# Fitting a nanobody to an OST-HTH/LOTUS domain

This site on an OST-HTH/LOTUS domain-containing protein from Sphingomonadales poses a mixed chemical problem. Where a helix runs through a loop into a strand, nonpolar side chains lie beside exposed backbone groups. A binder has to cover the former while replacing the hydrogen bonds that the latter make with water.

Target sequence: PASPPTAAAAAAAPAPAGTGAAVDPEVVRLLIDAYDEAKRDERGFVALGPVGQRVGNRSSFDVRNYGFKRLSDLVAAIPNFTTEVREGGQTWIKRIR

Starting nanobody: QVQLVESGGGLVQPGGSLRLSCVDSRSSFSNYIRNWYRQAPGKERELVAALSFAGITMYADSVKGRFTISRDNAKNTVYLQMRDLKPEDTAVYYCNLRRPTGEPAEPWGQGTQVTVSS

Numbering is sequential along each chain and follows no antibody scheme. All structures and binding outcomes here are computed, with no experiment behind them.

Initially, binder I33, A50, I56 and M58 gather around target P79, while binder S52 and F53 meet the helix end at target A77. The binder's CDR3 loop follows the target strand from F81 to T83. Each step mutates the best design so far, called the template.

## Step 1: N31R, F53Y and G55H

The binder with N31R, F53Y and G55H is predicted to outbind the template. In CDR2, F53 rests against target A77. Tyrosine keeps that contact and adds hydrogen bonds to the backbone of target A76 and A77. Binder positions 31 and 55 make no lasting contact before or after. The new hydroxyl plausibly suits the helix end, although this step does not isolate it. All three mutations carry forward.

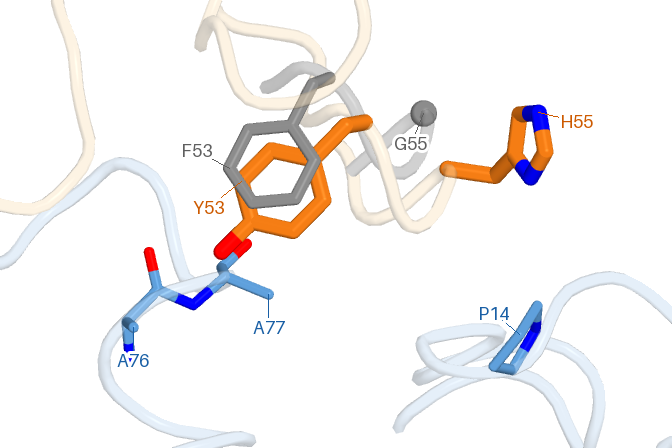
F53Y and G55H near target P14, A76 and A77, with old side chains gray, new ones orange and target residues blue. Dashes in these pictures mark polar contacts in a single prediction; a bond that most other predictions lack is treated as absent in the text.

## Step 2: I56L

The I56L variant's predicted affinity sinks below the template's. This CDR2 side chain keeps target V23 and I78 but trades A77 and P79 for F68. The pose moves, adding backbone hydrogen bonds to target A21, while binder Y53 loses its bond to target A76. Isoleucine's branching may fit the original patch better, and I56 stays.

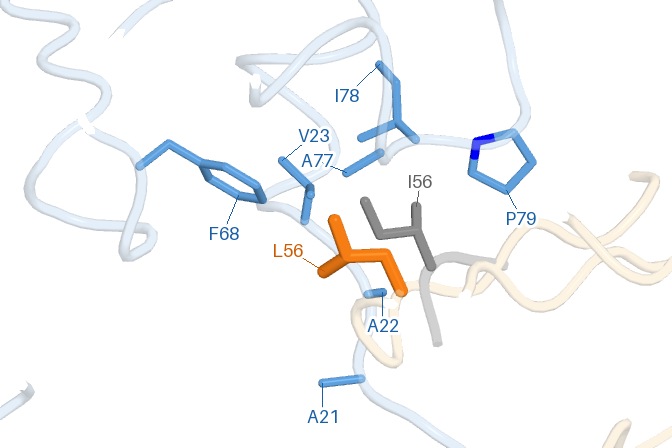
I56L among target V23, F68, A77, I78 and P79.

## Step 3: Y53R, A54V and E103K

Together, Y53R, A54V and E103K are a large predicted loss for binding. In the template, Y53 bonds to the target helix, A54 grazes the target, and E103 forms a salt bridge with target K94. The variant has no reliable pose. Lost hydrogen bonds or repulsion between lysines could contribute, and none of the mutations is kept.

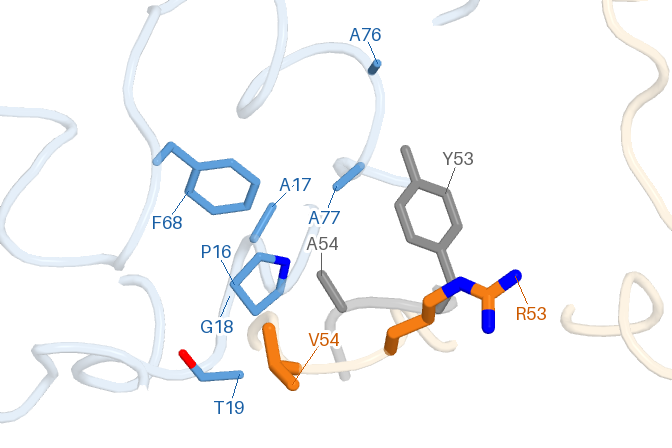
Y53R and A54V laid onto the template's pose, near target G18, F68, A76 and A77.

## Step 4: T101V

The expected effect of T101V is weaker binding. Both CDR3 residues only brush target T82 and T83, but the salt bridge from binder E103 to target K94 disappears. Replacing a hydroxyl with a methyl may disturb the loop indirectly. T101 remains.

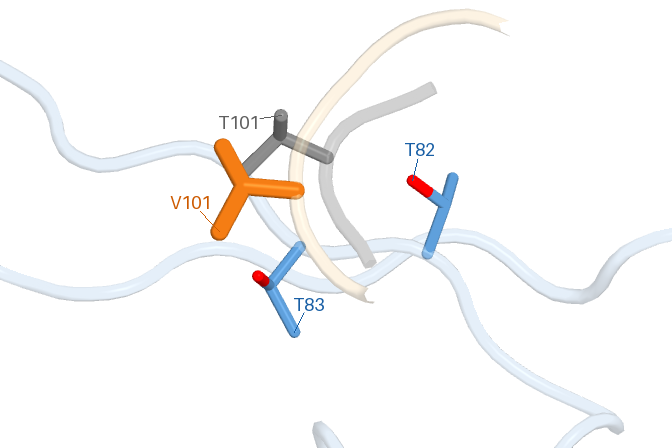
T101V beside target T82 and T83.

## Step 5: P100R

P100R sharply weakens predicted binding. Arginine preserves this CDR3 position's contact with target A76 and its backbone hydrogen bond to target T82, but loses the backbone pairing with target T83. Proline's ring may hold the loop in a shape suited to the strand, and the template keeps it.

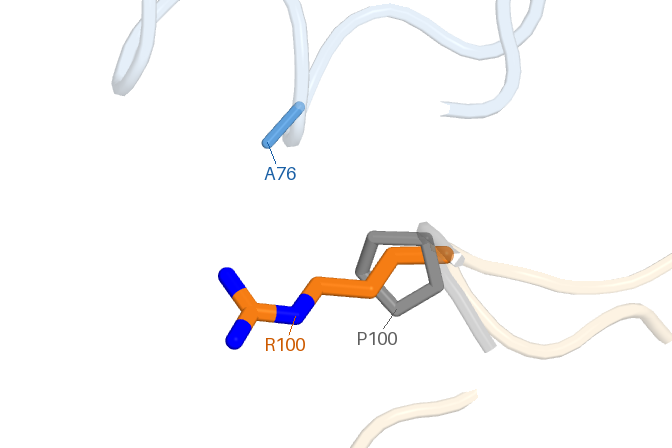
P100R beside target A76.

## Step 6: E106S

The binder with E106S is computed to outbind the template. Neither residue at this CDR3 position contacts the target steadily. The pose adjusts, binder R98 leaves target I96, and binder P100 and G102 lose their backbone hydrogen bonds to target T82. These contacts do not explain the gain, though removing a negative charge might help indirectly. E106S joins the template.

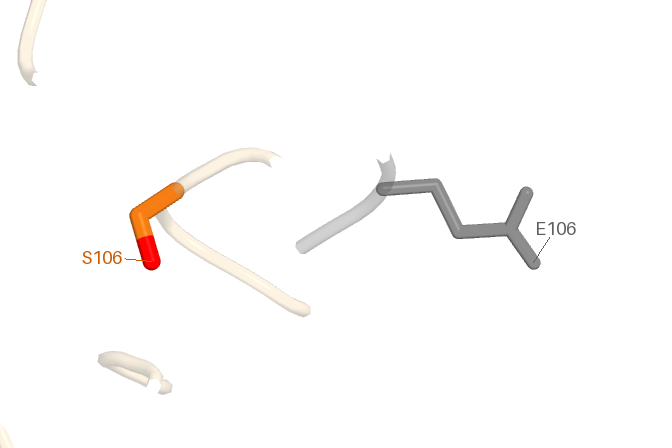
E106S with the old binder laid onto the new pose and no target residue close enough to draw.

## Step 7: P100T

The P100T variant's predicted affinity falls far below the template's. The pose moves, yet threonine retains both the contact with target A76 and the backbone pairing with target T83. The cost may therefore lie in losing proline's restraint on the loop. The mutation is dropped.

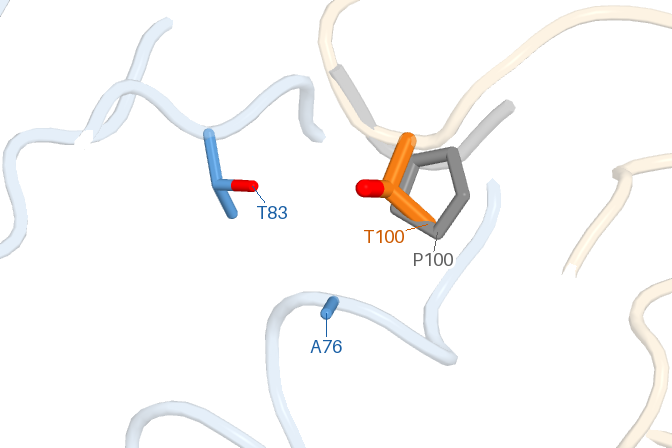
P100T near target A76 and T83.

## Step 8: I56W, M58H and G102W

The combination of I56W, M58H and G102W is a large loss for modelled binding. In the template, I56 covers target V23, I78 and P79, while binder M58 covers target P79, N80 and I96. Binder G102 skims target T82. No dependable pose emerges for the variant. The rings may crowd the interface, but their effects cannot be separated, and all are discarded.

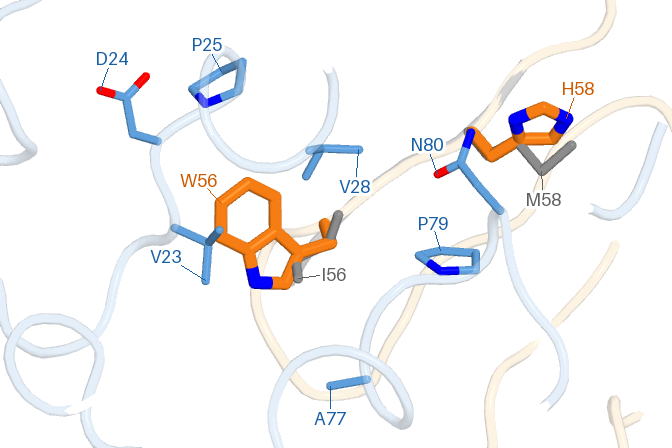
I56W and M58H laid onto the template's pose, near target V23, V28, P79 and N80.

## Step 9: A50K, I56L and P100Q

With A50K, I56L and P100Q, binding is expected to get much weaker. The variant cannot be placed with confidence. Binder A50 in CDR2 normally sits against target P79, where a long, charged lysine seems ill suited. However, I56L is already unfavorable alone, and P100Q removes the proline beside target A76, so the cause is unresolved. The template stands.

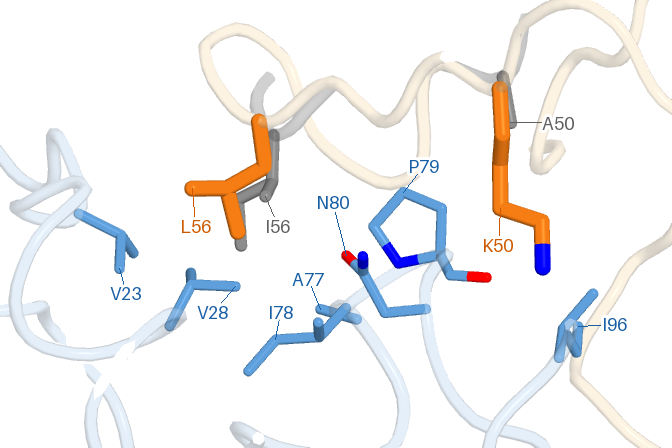
A50K and I56L laid onto the template's pose, near target V23, I78, P79 and N80.

## Step 10: T57D

T57D has essentially no effect on predicted binding. In CDR2, threonine lightly touches target P79 and N80, and aspartate brushes only P79 in a shifted pose. Such a peripheral position can probably leave a charge in water. With no gain, the template keeps T57.

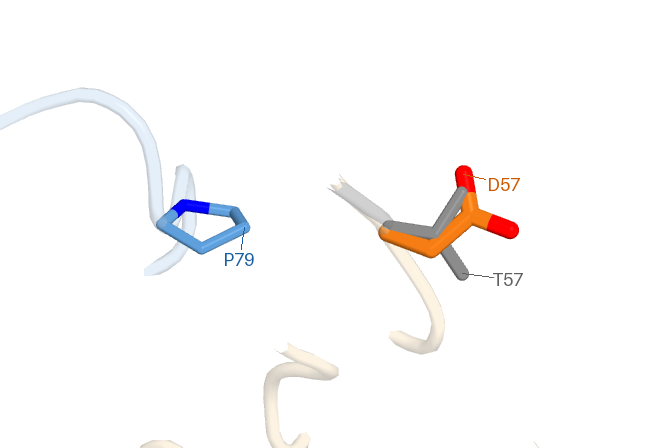
T57D near target P79, with the old binder laid onto the new pose.

## Step 11: Y53V

The binder with Y53V is predicted to underperform the template by a wide margin. Tyrosine lies against target A77 and bonds to the backbone of target A76 and A77, whereas the variant finds no convincing pose. Valine lacks both the ring's reach and the hydroxyl, which likely explains the loss. Y53 stays.

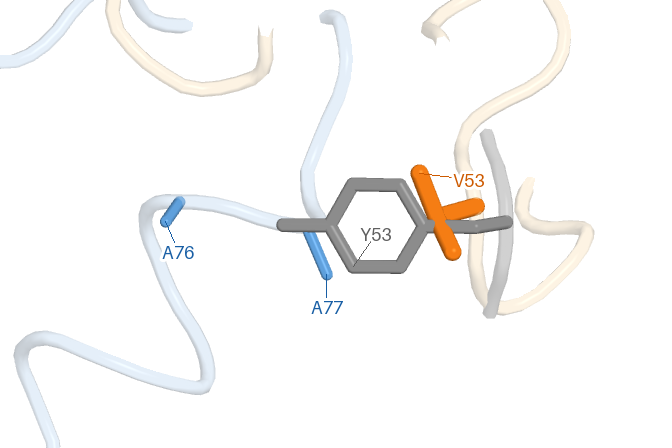
Y53V laid onto the template's pose, beside target A76 and A77.

## Step 12: I33L

The I33L variant's computed affinity sinks far below the template's. I33 in CDR1 presses against target P79, and with leucine the pose becomes uncertain. Because the two residues are equal in size and both nonpolar, the position of the branch appears to matter. I33 is retained.

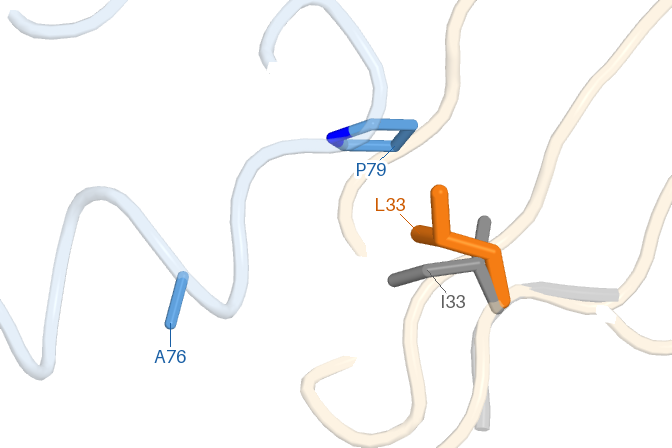
I33L laid onto the template's pose, near target A76 and P79.

## Step 13: S52V, Y53I and P100R

S52V, Y53I and P100R together are a large predicted loss. In the template, S52 bonds to the backbone of target A77 and nestles against target A77 and P79. The variant, which has no reliable pose, lacks both CDR2 hydroxyls that engage the helix. P100R alone is damaging in step 5, so the cost of losing them is unclear. Nothing carries forward.

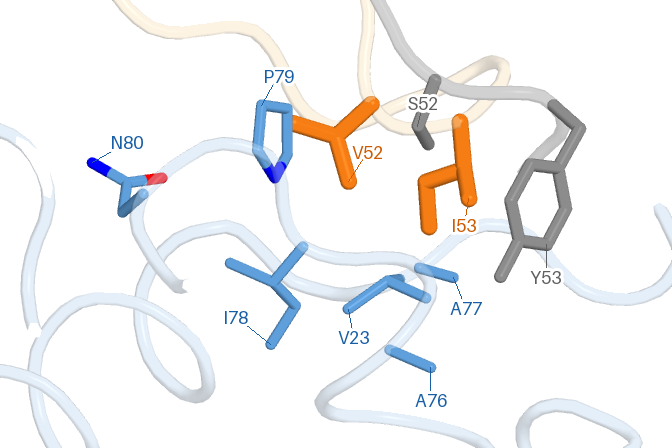
S52V and Y53I laid onto the template's pose, near target A76, A77, I78 and P79.

## Step 14: R98Y

The expected effect of R98Y is much weaker binding. R98 in CDR3 hydrogen-bonds to the backbone of target P79 and F81, while the variant has no trustworthy placement. A single hydroxyl on a rigid ring probably cannot replace arginine's several donors. R98 stays.

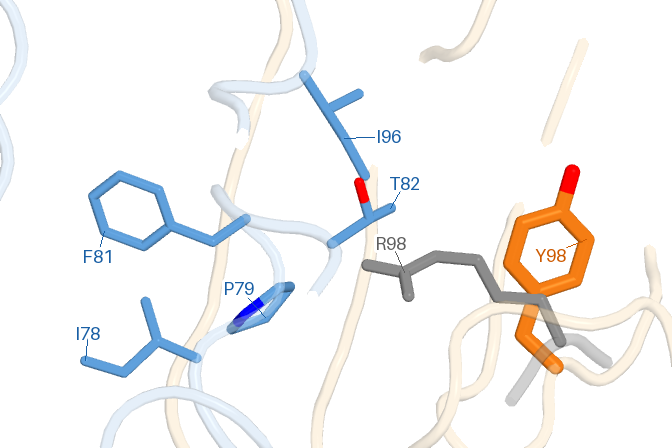
R98Y laid onto the template's pose, near target P79, F81, T82 and I96.

## Step 15: R98F

R98F greatly weakens modelled binding. The pose is again uncertain, and phenylalanine's side chain has no donor for the backbone of target P79 or F81. Both aromatic replacements suggest that this spot needs arginine's flexible reach and hydrogen bonding. The template is unchanged.

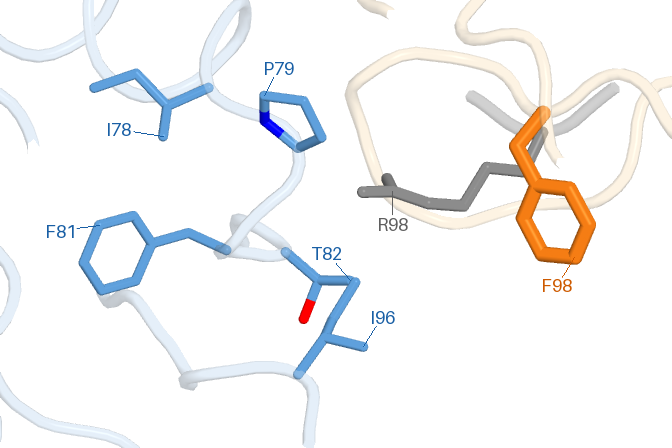
R98F laid onto the template's pose, near target P79, F81, T82 and I96.

## Step 16: S52L, Y53D and T101A

The binder with S52L, Y53D and T101A is predicted to fall far short of the template. It yields no credible pose. Where binder S52 and Y53 bond to the target helix, leucine may be too bulky and aspartate may repel backbone carbonyls. Binder T101, which only grazes the target strand, also loses its hydroxyl. No single cause is isolated, and all three are dropped.

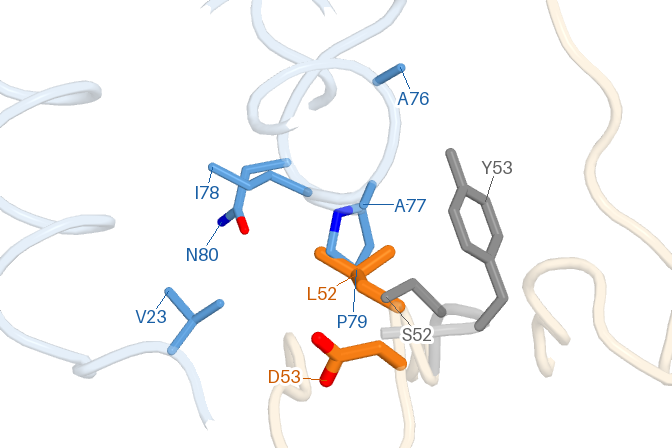
S52L and Y53D laid onto the template's pose, near target A76, A77, I78 and P79.

## Step 17: P100R

The P100R variant's predicted affinity, now with S106 present, sinks far below the template's. Proline touches target A76 and pairs with the backbone of target T83, but this time arginine gives no dependable pose. The preference for proline holds in both backgrounds, and P100 stays.

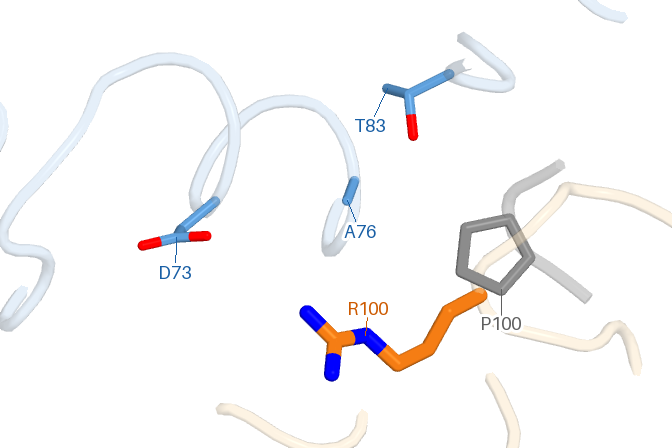
P100R near target D73, A76 and T83.

## Step 18: P100G

P100G is a large loss for computed binding. In a shifted pose, glycine keeps the backbone pairing with target T83 but loses contact with target A76. Arginine, threonine and glycine all fare poorly here, which points to the shape and rigidity of proline's ring. The mutation is not kept.

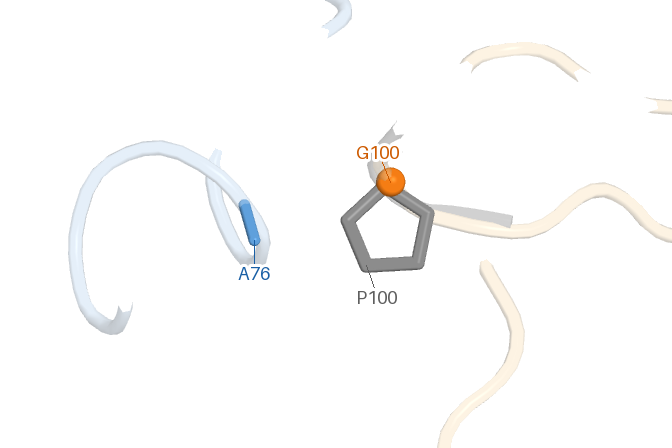
P100G beside target A76, with the old binder laid onto the new pose.

## The final design and what the target wants

The best design carries N31R, F53Y, G55H and E106S. It is predicted to bind far better than the start, with moderate confidence in its modelled interface.

Final nanobody: QVQLVESGGGLVQPGGSLRLSCVDSRSSFSRYIRNWYRQAPGKERELVAALSYAHITMYADSVKGRFTISRDNAKNTVYLQMRDLKPEDTAVYYCNLRRPTGEPASPWGQGTQVTVSS

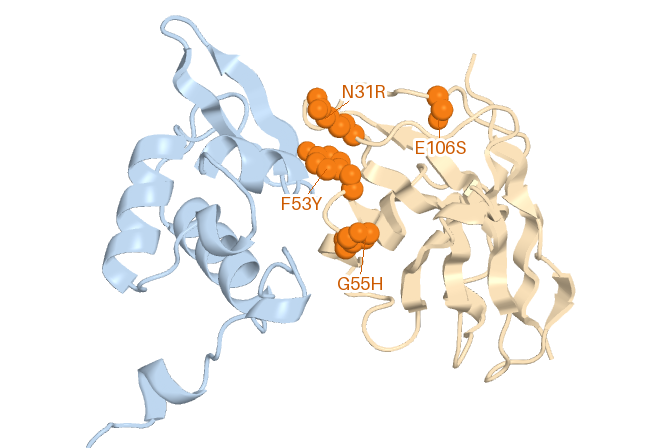
The final complex, with the target pale blue, the binder pale orange and the side chains that differ from the start as orange spheres.

The predictions favor a close nonpolar fit around target P79, supplied by binder I33, A50, I56 and M58, with isoleucine preferred over leucine at 33 and 56. Around that patch, they favor side chains that hydrogen-bond to the target's backbone: binder S52 and Y53 at the helix end, and binder R98 where the loop meets the strand. Binder position 100 does best as proline, probably because it shapes CDR3.

At the binder's margins, the predictions tolerate aspartate at 57 and prefer threonine to valine at 101 and serine to glutamate at 106. They argue against valine at 53, aromatic rings at 98 and every replacement tried for P100. Bulkier or charged residues in the patch around target P79 also look unfavorable, although that evidence comes only from combined mutations.